Mutations in a minibinder against a DUF1080 domain-containing protein

The target is a DUF1080 domain-containing protein from a Planctomycetota bacterium.

Target sequence: MRLQLALSALLLLVSAAPSPAADGDAPQPDRDGWYQLFNGKDLTGWKLSRENQDSIRVENGAIVTNGPPCHAFYDGPVENHDFKNFQWKCEIMTKPKSNSGMYFHTKYQAEGWPQQGIEIQVNNTHGDPIKTGSLYRLKNIMNDAPAKDNEWFTQEVIVEGNKVTVKVNDKVVNQYTQPEDLKREPGWEKAIIGSGTFALQAHDPVSEVHYRKVMVKPLP

Starting binder sequence: DEPFELDPDLSEEEQQEQLKQKMMEAVQAALEAKAASDEEDPDAAFRRAIQKFGFKNLAPLGVDQKGFQFIAIGYMKTGNRAKLEASLDRLIRQ

Computed backbone of the complex, before any changes:
Amino acid sequence: MRLQLALSALLLLVSAAPSPAADGDAPQPDRDGWYQLFNGKDLTGWKLSRENQDSIRVENGAIVTNGPPCHAFYDGPVENHDFKNFQWKCEIMTKPKSNSGMYFHTKYQAEGWPQQGIEIQVNNTHGDPIKTGSLYRLKNIMNDAPAKDNEWFTQEVIVEGNKVTVKVNDKVVNQYTQPEDLKREPGWEKAIIGSGTFALQAHDPVSEVHYRKVMVKPLP
Amino acid sequence: DEPFELDPDLSEEEQQEQLKQKMMEAVQAALEAKAASDEEDPDAAFRRAIQKFGFKNLAPLGVDQKGFQFIAIGYMKTGNRAKLEASLDRLIRQ
Repeated sequence: MRLQLALSALLLLVSAAPSPAADGDAPQPDRDGWYQLFNGKDLTGWKLSRENQDSIRVENGAIVTNGPPCHAFYDGPVENHDFKNFQWKCEIMTKPKSNSGMYFHTKYQAEGWPQQGIEIQVNNTHGDPIKTGSLYRLKNIMNDAPAKDNEWFTQEVIVEGNKVTVKVNDKVVNQYTQPEDLKREPGWEKAIIGSGTFALQAHDPVSEVHYRKVMVKPLP
Repeated sequence: DEPFELDPDLSEEEQQEQLKQKMMEAVQAALEAKAASDEEDPDAAFRRAIQKFGFKNLAPLGVDQKGFQFIAIGYMKTGNRAKLEASLDRLIRQ
């Protein structure tokens, strides 16, 4: 009788352990608070803009951006795709002469460059002088990119209140504090710090960029 | 249509002016596309026309097409031709 109770207690401990099957469809953070936003297989949790949808696809465990303009907006369940403060990072590989971007605080837009949120540039050797790690047209890194084509690097975007920090390969390459009186170009009034989702950009037909390990750690 | 090509017989400064004039023509064509459109979003036709010009003509030249769209939308909203021209000059030369 007591031995069977001990076995029952062991079975209850096994059945009480966290089970992947209980939330197999919902993403779970790792022990450090990181969520995977990309499943490595397809664009589940990502909504493409309505234009040029062939420009964004999944190949060999990576989101690939190659073709005329299109954006993939995070539309999954993590934070109900509405993020304010966070750490967001990707492993990125750029082919030569390639341009792309990581948007945050954005909102689904069916065509054109997103007019809400801020783009963190991905560009190592494209002809555009605004390079990887730039807050596009807010605080640019000009001419010399902090990463190289044809090899995987990390870009991490840290947003805390009115401050944005960008790291490339774990080194800070850009820091920005949004002024209280910031005015943006006409038509771009929402291209500022706020809240919203993420997006990844396909820029043009000669650009090819690969993204993997697309992950976020929400912050208070 | 075929992508715009710079005239190789022009000086660098003349090529920059050639490019600027093509970009200004594209902005005007985008305004005409907007005026002809009955879409619920009144700016959608403008954005598409600017974007198409950008990836066909500016990306092959290494010109900042996202910057061009910033400038073009600003002009659509304000009508400020002097600012359009000055901004395009800076964009082309950056």

All structures and binding effects described here are computed predictions rather than measurements.

1. For Phe70Gln with Lys77Tyr, the predicted verdict is strongly unfavorable against the starting binder, which remains the template, the best design so far. Both positions lie in binder helix 3. Phe70 rests against the target's Tyr136, Arg137, Glu185 and Trp188, and Lys77 against its Pro186 and Gly187. The mutant has no reliable placement on the target. Losing a nonpolar ring beside aromatic residues is a plausible cause, but the two mutations cannot be separated.

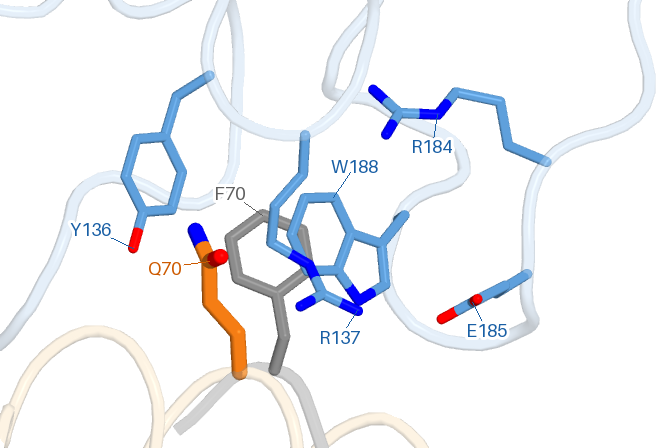
Phe70Gln beside the target's Tyr136, Arg137, Glu185 and Trp188, with the old side chain gray, the new one orange and target residues blue. Throughout, dashed lines are the polar contacts of just the one model drawn; the text follows the consensus of the predictions, so the two can differ.

2. The binder bearing Phe55Met is predicted to stick far worse than the template. In helix 2, Phe55 lies against the target's Pro68, Pro69 and Pro205, a common pairing for an aromatic ring. With methionine, no clear binding mode emerges. Simply keeping this side chain hydrophobic does not appear to be enough.

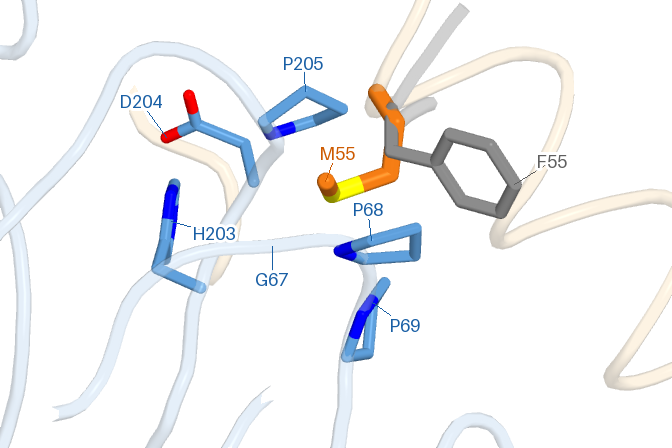
Phe55Met near the target's Pro68, Pro69 and Pro205, with the mutant laid onto the template's pose.

3. Carrying Lys66Ala, the binder is predicted to be weaker than the template. Lys66, in helix 3, runs past the target's Trp113, Tyr136 and His203, forms a salt bridge with Glu119, and hydrogen bonds to Asn99, Gln121 and Gln201. Lysine suits such a site, with a hydrocarbon stem for the rings and a charged tip for the polar groups. Alanine has neither the reach nor the charge, which may be why its complex is poorly defined.

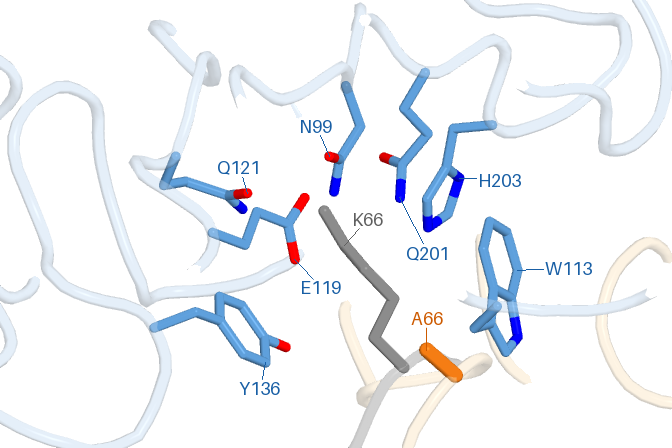
Lys66Ala among the target's Asn99, Trp113, Glu119, Gln121, Tyr136, Gln201 and His203.

4. The predicted effect of Gln65Tyr with Lys66Arg on binding is negative. In the template, helix 3 residue Gln65 touches the target's Trp113 and hydrogen bonds to its His203, next to the Lys66 network. The mutant finds no dependable pose. Arginine keeps the charge, but its broad tip may fit poorly where lysine's compact amine sits. The bulkier tyrosine could equally be responsible.

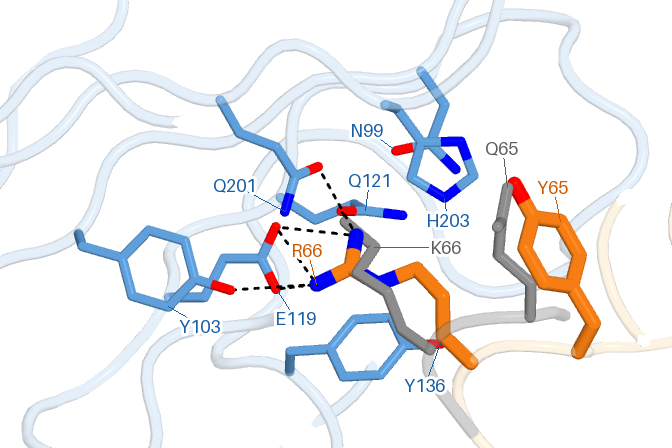
Lys66Arg and Gln65Tyr near the target's Asn99, Glu119, Gln121, Tyr136, Gln201 and His203.

5. The interaction made by the Leu31Glu and Phe55Gln mutant gains predicted strength over the template, and both mutations are carried forward. Position 31, in helix 1, has no lasting target contact before or after. Of the three target prolines that Phe55 touches, Gln55 keeps only Pro69, and the binder shifts. Its Arg47 and Gln69 gain hydrogen bonds to the backbone of the target's Glu111 and Trp113 respectively, and its Asp64 pairs with the target's Arg137. Losses include binder Ala59's contact with target Asp204 and binder Gln65's hydrogen bond to target His203. An aromatic ring at 55 thus seems dispensable, though neither mutation can be credited alone.

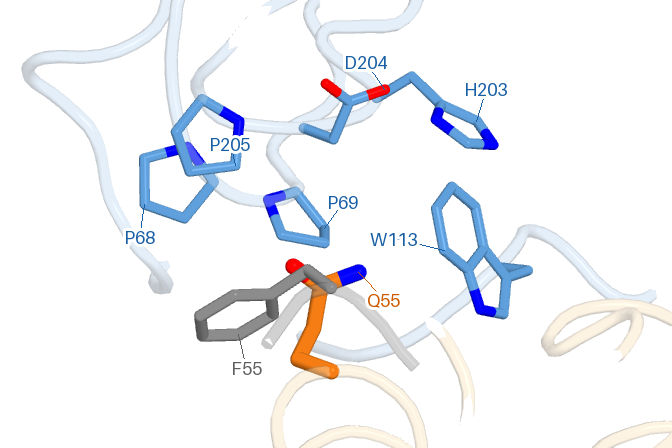
Phe55Gln near the target's Pro68, Pro69, His203, Asp204 and Pro205.

6. For Gln65Leu with Arg90Phe, the predicted verdict is strongly unfavorable. The template's Gln65 lies against the target's Trp113, while Arg90, in helix 4, only grazes the target's Glu185. Leucine might seem a natural partner for tryptophan, yet the mutant has no well-defined position on the target. Both mutations replace polar groups with hydrophobic ones, and the contacts do not reveal which matters.

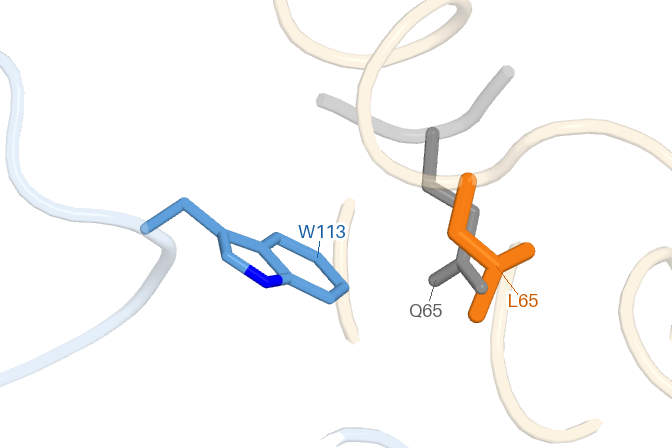
Gln65Leu beside the target's Trp113.

7. The binder bearing Phe70Ser is expected to stick far worse than the template. In the shifted pose, Phe70 sits against the target's Gln115 and Trp188. With serine, the complex no longer settles convincingly. This single mutation implicates position 70 directly: a small polar side chain probably cannot supply the nonpolar surface that suits the tryptophan.

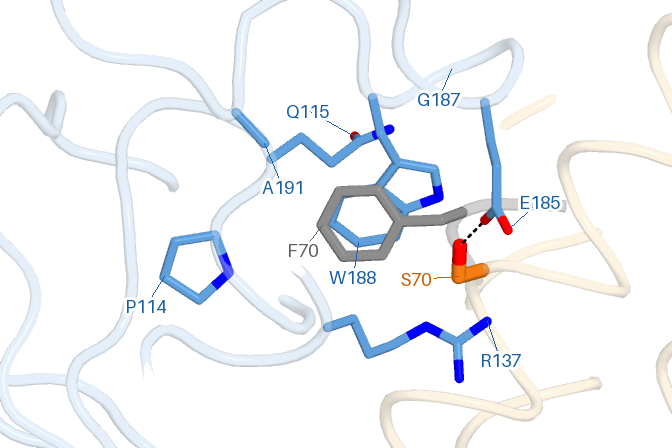
Phe70Ser near the target's Gln115, Arg137, Glu185 and Trp188.

8. Carrying Gln69Gly and Lys77Asp, the binder is predicted to be about as strong as the template, and neither mutation is kept. Gln69, in helix 3, touches the target's Gly112 and hydrogen bonds to its Gln115 and Trp113 backbone, whereas glycine only brushes Trp113. Lys77's salt bridge with target Glu189 disappears, and Asp77 finds no steady partner. Binder Arg47 also loses its backbone hydrogen bond to target Glu111, but binder Lys66 gains contacts with the target's Asn99, Glu119 and Gln121. These may offset the losses, and neither original side chain looks essential.

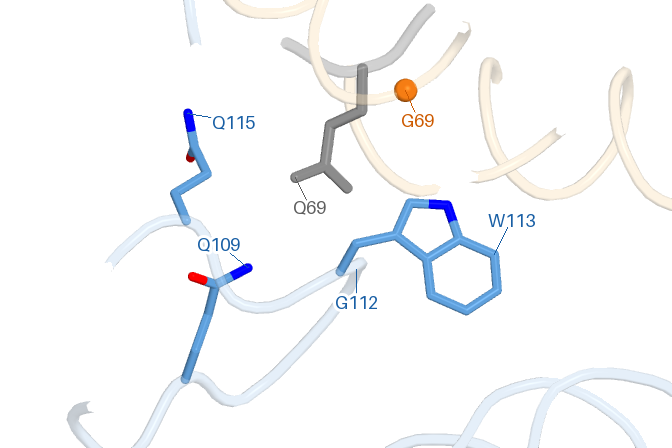
Gln69Gly near the target's Gln109, Gly112, Trp113 and Gln115.

9. The predicted effect of Arg47Phe on binding is strongly negative. Arg47, in helix 2, leans on the target's Gln109 and hydrogen bonds to the backbone of its Glu111. Phenylalanine can supply neither that bond nor a positive charge near the glutamate, and the mutant's placement is uncertain. This edge of the site appears to prefer a polar or basic partner.

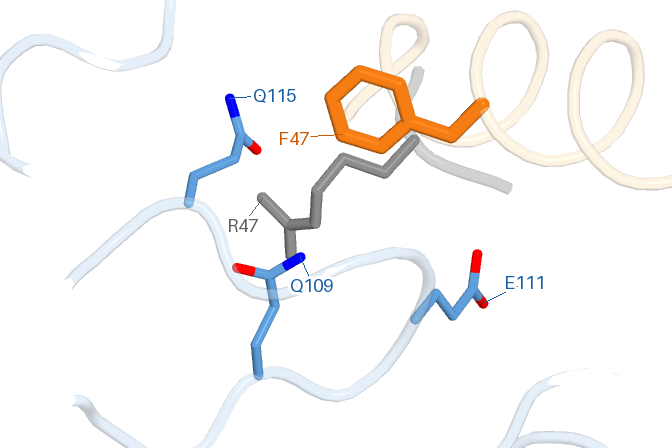
Arg47Phe near the target's Gln109, Glu111 and Gln115.

10. The interaction made by the Ala59Met mutant gains predicted strength, and this mutant becomes the template. Ala59, in helix 2, makes no steady contact in the current pose, while methionine reaches the target's Asp204 and Pro205. A long, flexible, nonpolar side chain plausibly fills space left open against this loop. Elsewhere, binder Gln55 gains a hydrogen bond to the target's His203 backbone, and binder Lys66 and Lys83 come to rest against target Glu119 and Glu185 respectively.

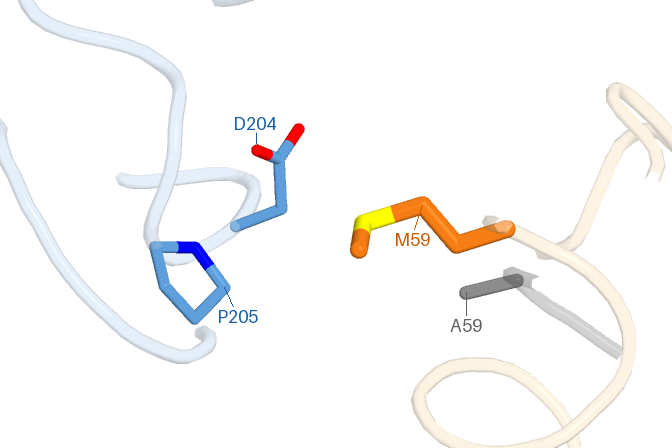
Ala59Met beside the target's Asp204 and Pro205.

11. For Lys66Val, the predicted verdict is strongly unfavorable. Valine still touches the target's Trp113 and Tyr136, but loses lysine's salt bridge with Glu119 and its hydrogen bonds to Gln121 and Gln201. Together with the alanine mutant, this suggests that nonpolar contact alone is insufficient here and that the site needs a charged group delivered to the right depth.

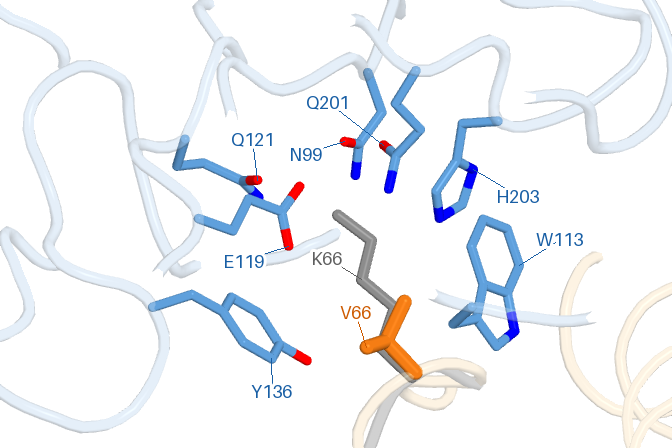
Lys66Val among the target's Trp113, Glu119, Gln121, Tyr136 and Gln201.

12. The binder bearing Phe70Lys is predicted to stick far worse than the template. Phe70 meets the target's Gln115 and Trp188. Lysine still lies against Trp188, also touches Gly187 and hydrogen bonds to the Pro114 backbone, while binder Ile73 loses contact with target Gly187. The new hydrogen bond probably does not repay the cost of putting a charge where a hydrophobic group sat.

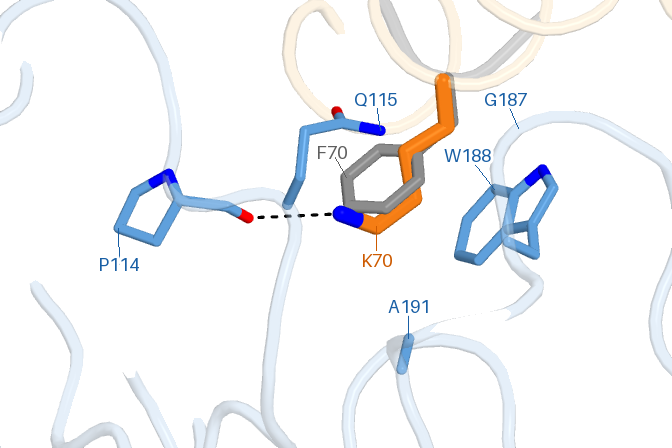
Phe70Lys near the target's Pro114, Gln115, Gly187 and Trp188.

13. Carrying Phe70Val, the binder is predicted to be about as strong as the template, which keeps its phenylalanine. Valine gives up the target's Gln115 but stays against Trp188 and meets Arg137 and Glu185. Other contacts rearrange: binder Met59 reaches target Val206, binder Gly62 hydrogen bonds to the target's Asp128 backbone, and binder Arg47 replaces Arg48 in a salt bridge with target Glu111. Set beside glutamine, serine and lysine, valine suggests that hydrophobicity matters more at position 70 than size or aromaticity.

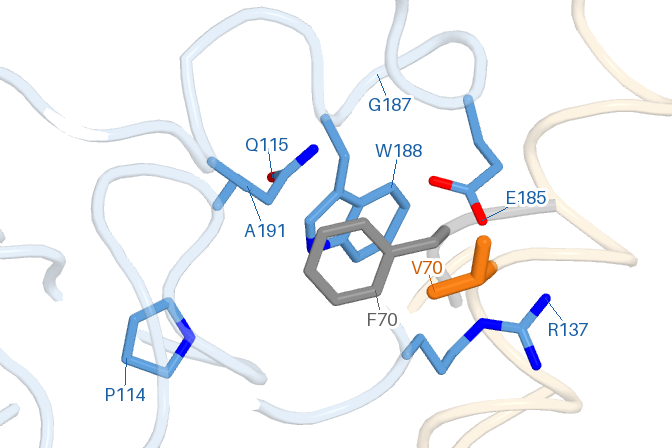
Phe70Val near the target's Gln115, Arg137, Glu185 and Trp188.

14. The predicted effect of Gln69Met on binding is positive, and the mutation joins the template. Methionine gives up glutamine's hydrogen bonds to the target's Gln115 and Trp113 backbone, and instead lies against both Trp113 and Trp188. Its flexible, sulfur-containing chain suits aromatic rings. Since the glycine-containing mutant shed those bonds with little net change, the gain plausibly comes from the added nonpolar contact. Binder Met59 also reaches target Val206, and binder Gly62 makes a backbone hydrogen bond with target Asp128. Binder Arg47 loses its hold on target Gln109 and Glu111, and binder Asp64 its salt bridge with target Arg137.

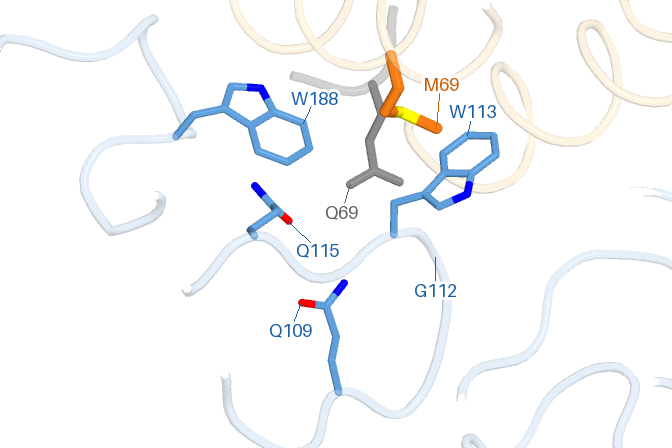
Gln69Met near the target's Trp113, Gln115 and Trp188.

15. The interaction made by the Arg47Leu mutant loses much of the template's predicted strength. By now Arg47 only skims the target's Glu111 and Gln115, and leucine skims Gln115 alone. Binder Phe70 also loses a backbone hydrogen bond to target Trp188. These small changes do not explain so large a drop. Longer-range attraction to Glu111 is one possibility, consistent with the phenylalanine result.

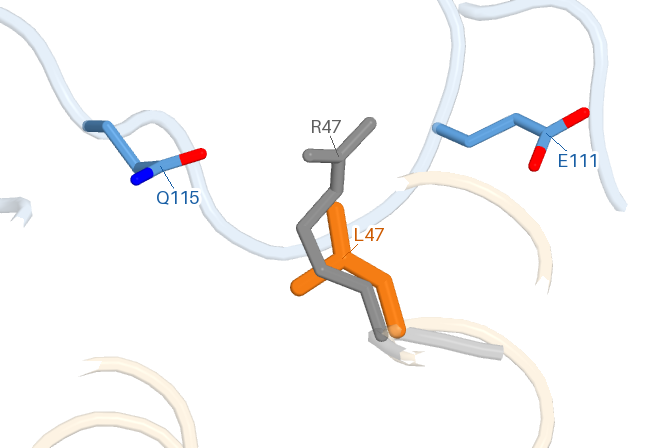
Arg47Leu near the target's Glu111 and Gln115.

16. For Gly74Trp, the predicted verdict is strongly unfavorable. Gly74, in helix 3, only just reaches the target's Pro186. Tryptophan presses against Pro186 and Gly187, and the binder shifts. Binder Asp64 regains its salt bridge with target Arg137, and binder Met69 and Phe70 pick up target Gly112 and Trp113 respectively. However, the links from binder Met59 to target Val206 and from binder Gly62 to target Asp128 are lost. The large ring probably levers the binder away from a better fit.

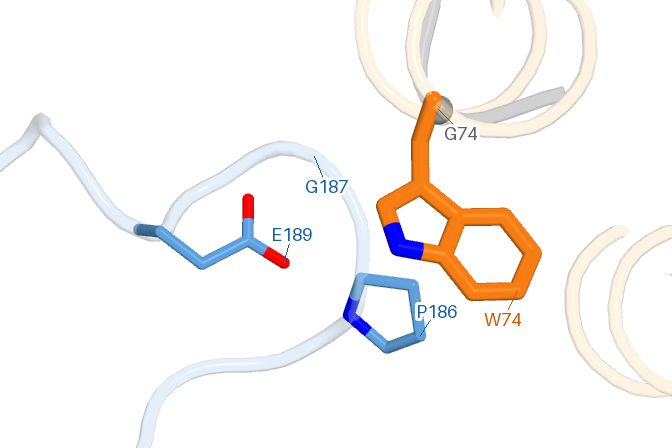
Gly74Trp near the target's Pro186, Gly187 and Glu189, with the template laid onto the mutant's pose.

The best design overall is mutant 14, which carries Leu31Glu, Phe55Gln, Ala59Met and Gln69Met. It has a well-defined modelled interface and is predicted to bind far better than the starting binder.

Final binder sequence: DEPFELDPDLSEEEQQEQLKQKMMEAVQAAEEAKAASDEEDPDAAFRRAIQKFGQKNLMPLGVDQKGFMFIAIGYMKTGNRAKLEASLDRLIRQ

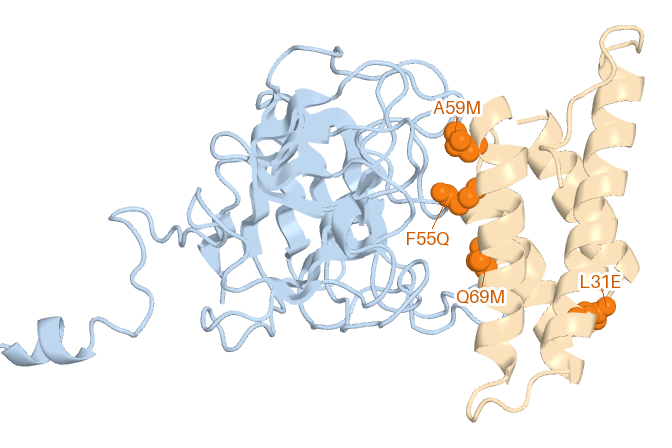
The final complex, with the target pale blue, the binder pale orange and side chains that differ from the start shown as orange spheres.

Against this target, the predictions favor a binder whose helix 3 places lysine at position 66, passing the target's Trp113 and Tyr136 to reach Glu119, Asn99, Gln121 and Gln201. Nearby they favor nonpolar side chains: methionine at binder position 69 against target Trp113 and Trp188, and phenylalanine or valine at 70 against Trp188. On helix 2, they favor methionine at 59 along the target's Asp204, Pro205 and Val206. Glutamine at binder position 55 suits the target's His203 backbone, though it is tested only alongside Leu31Glu. Binder Gln65 is worth keeping provisionally, since both replacements come with a second mutation.

The predictions disfavor shortening the binder's Lys66, putting polar or charged residues at 70, methionine at 55, a bulky ring at 74, and hydrophobic replacements for Arg47, however slight that residue's contacts look.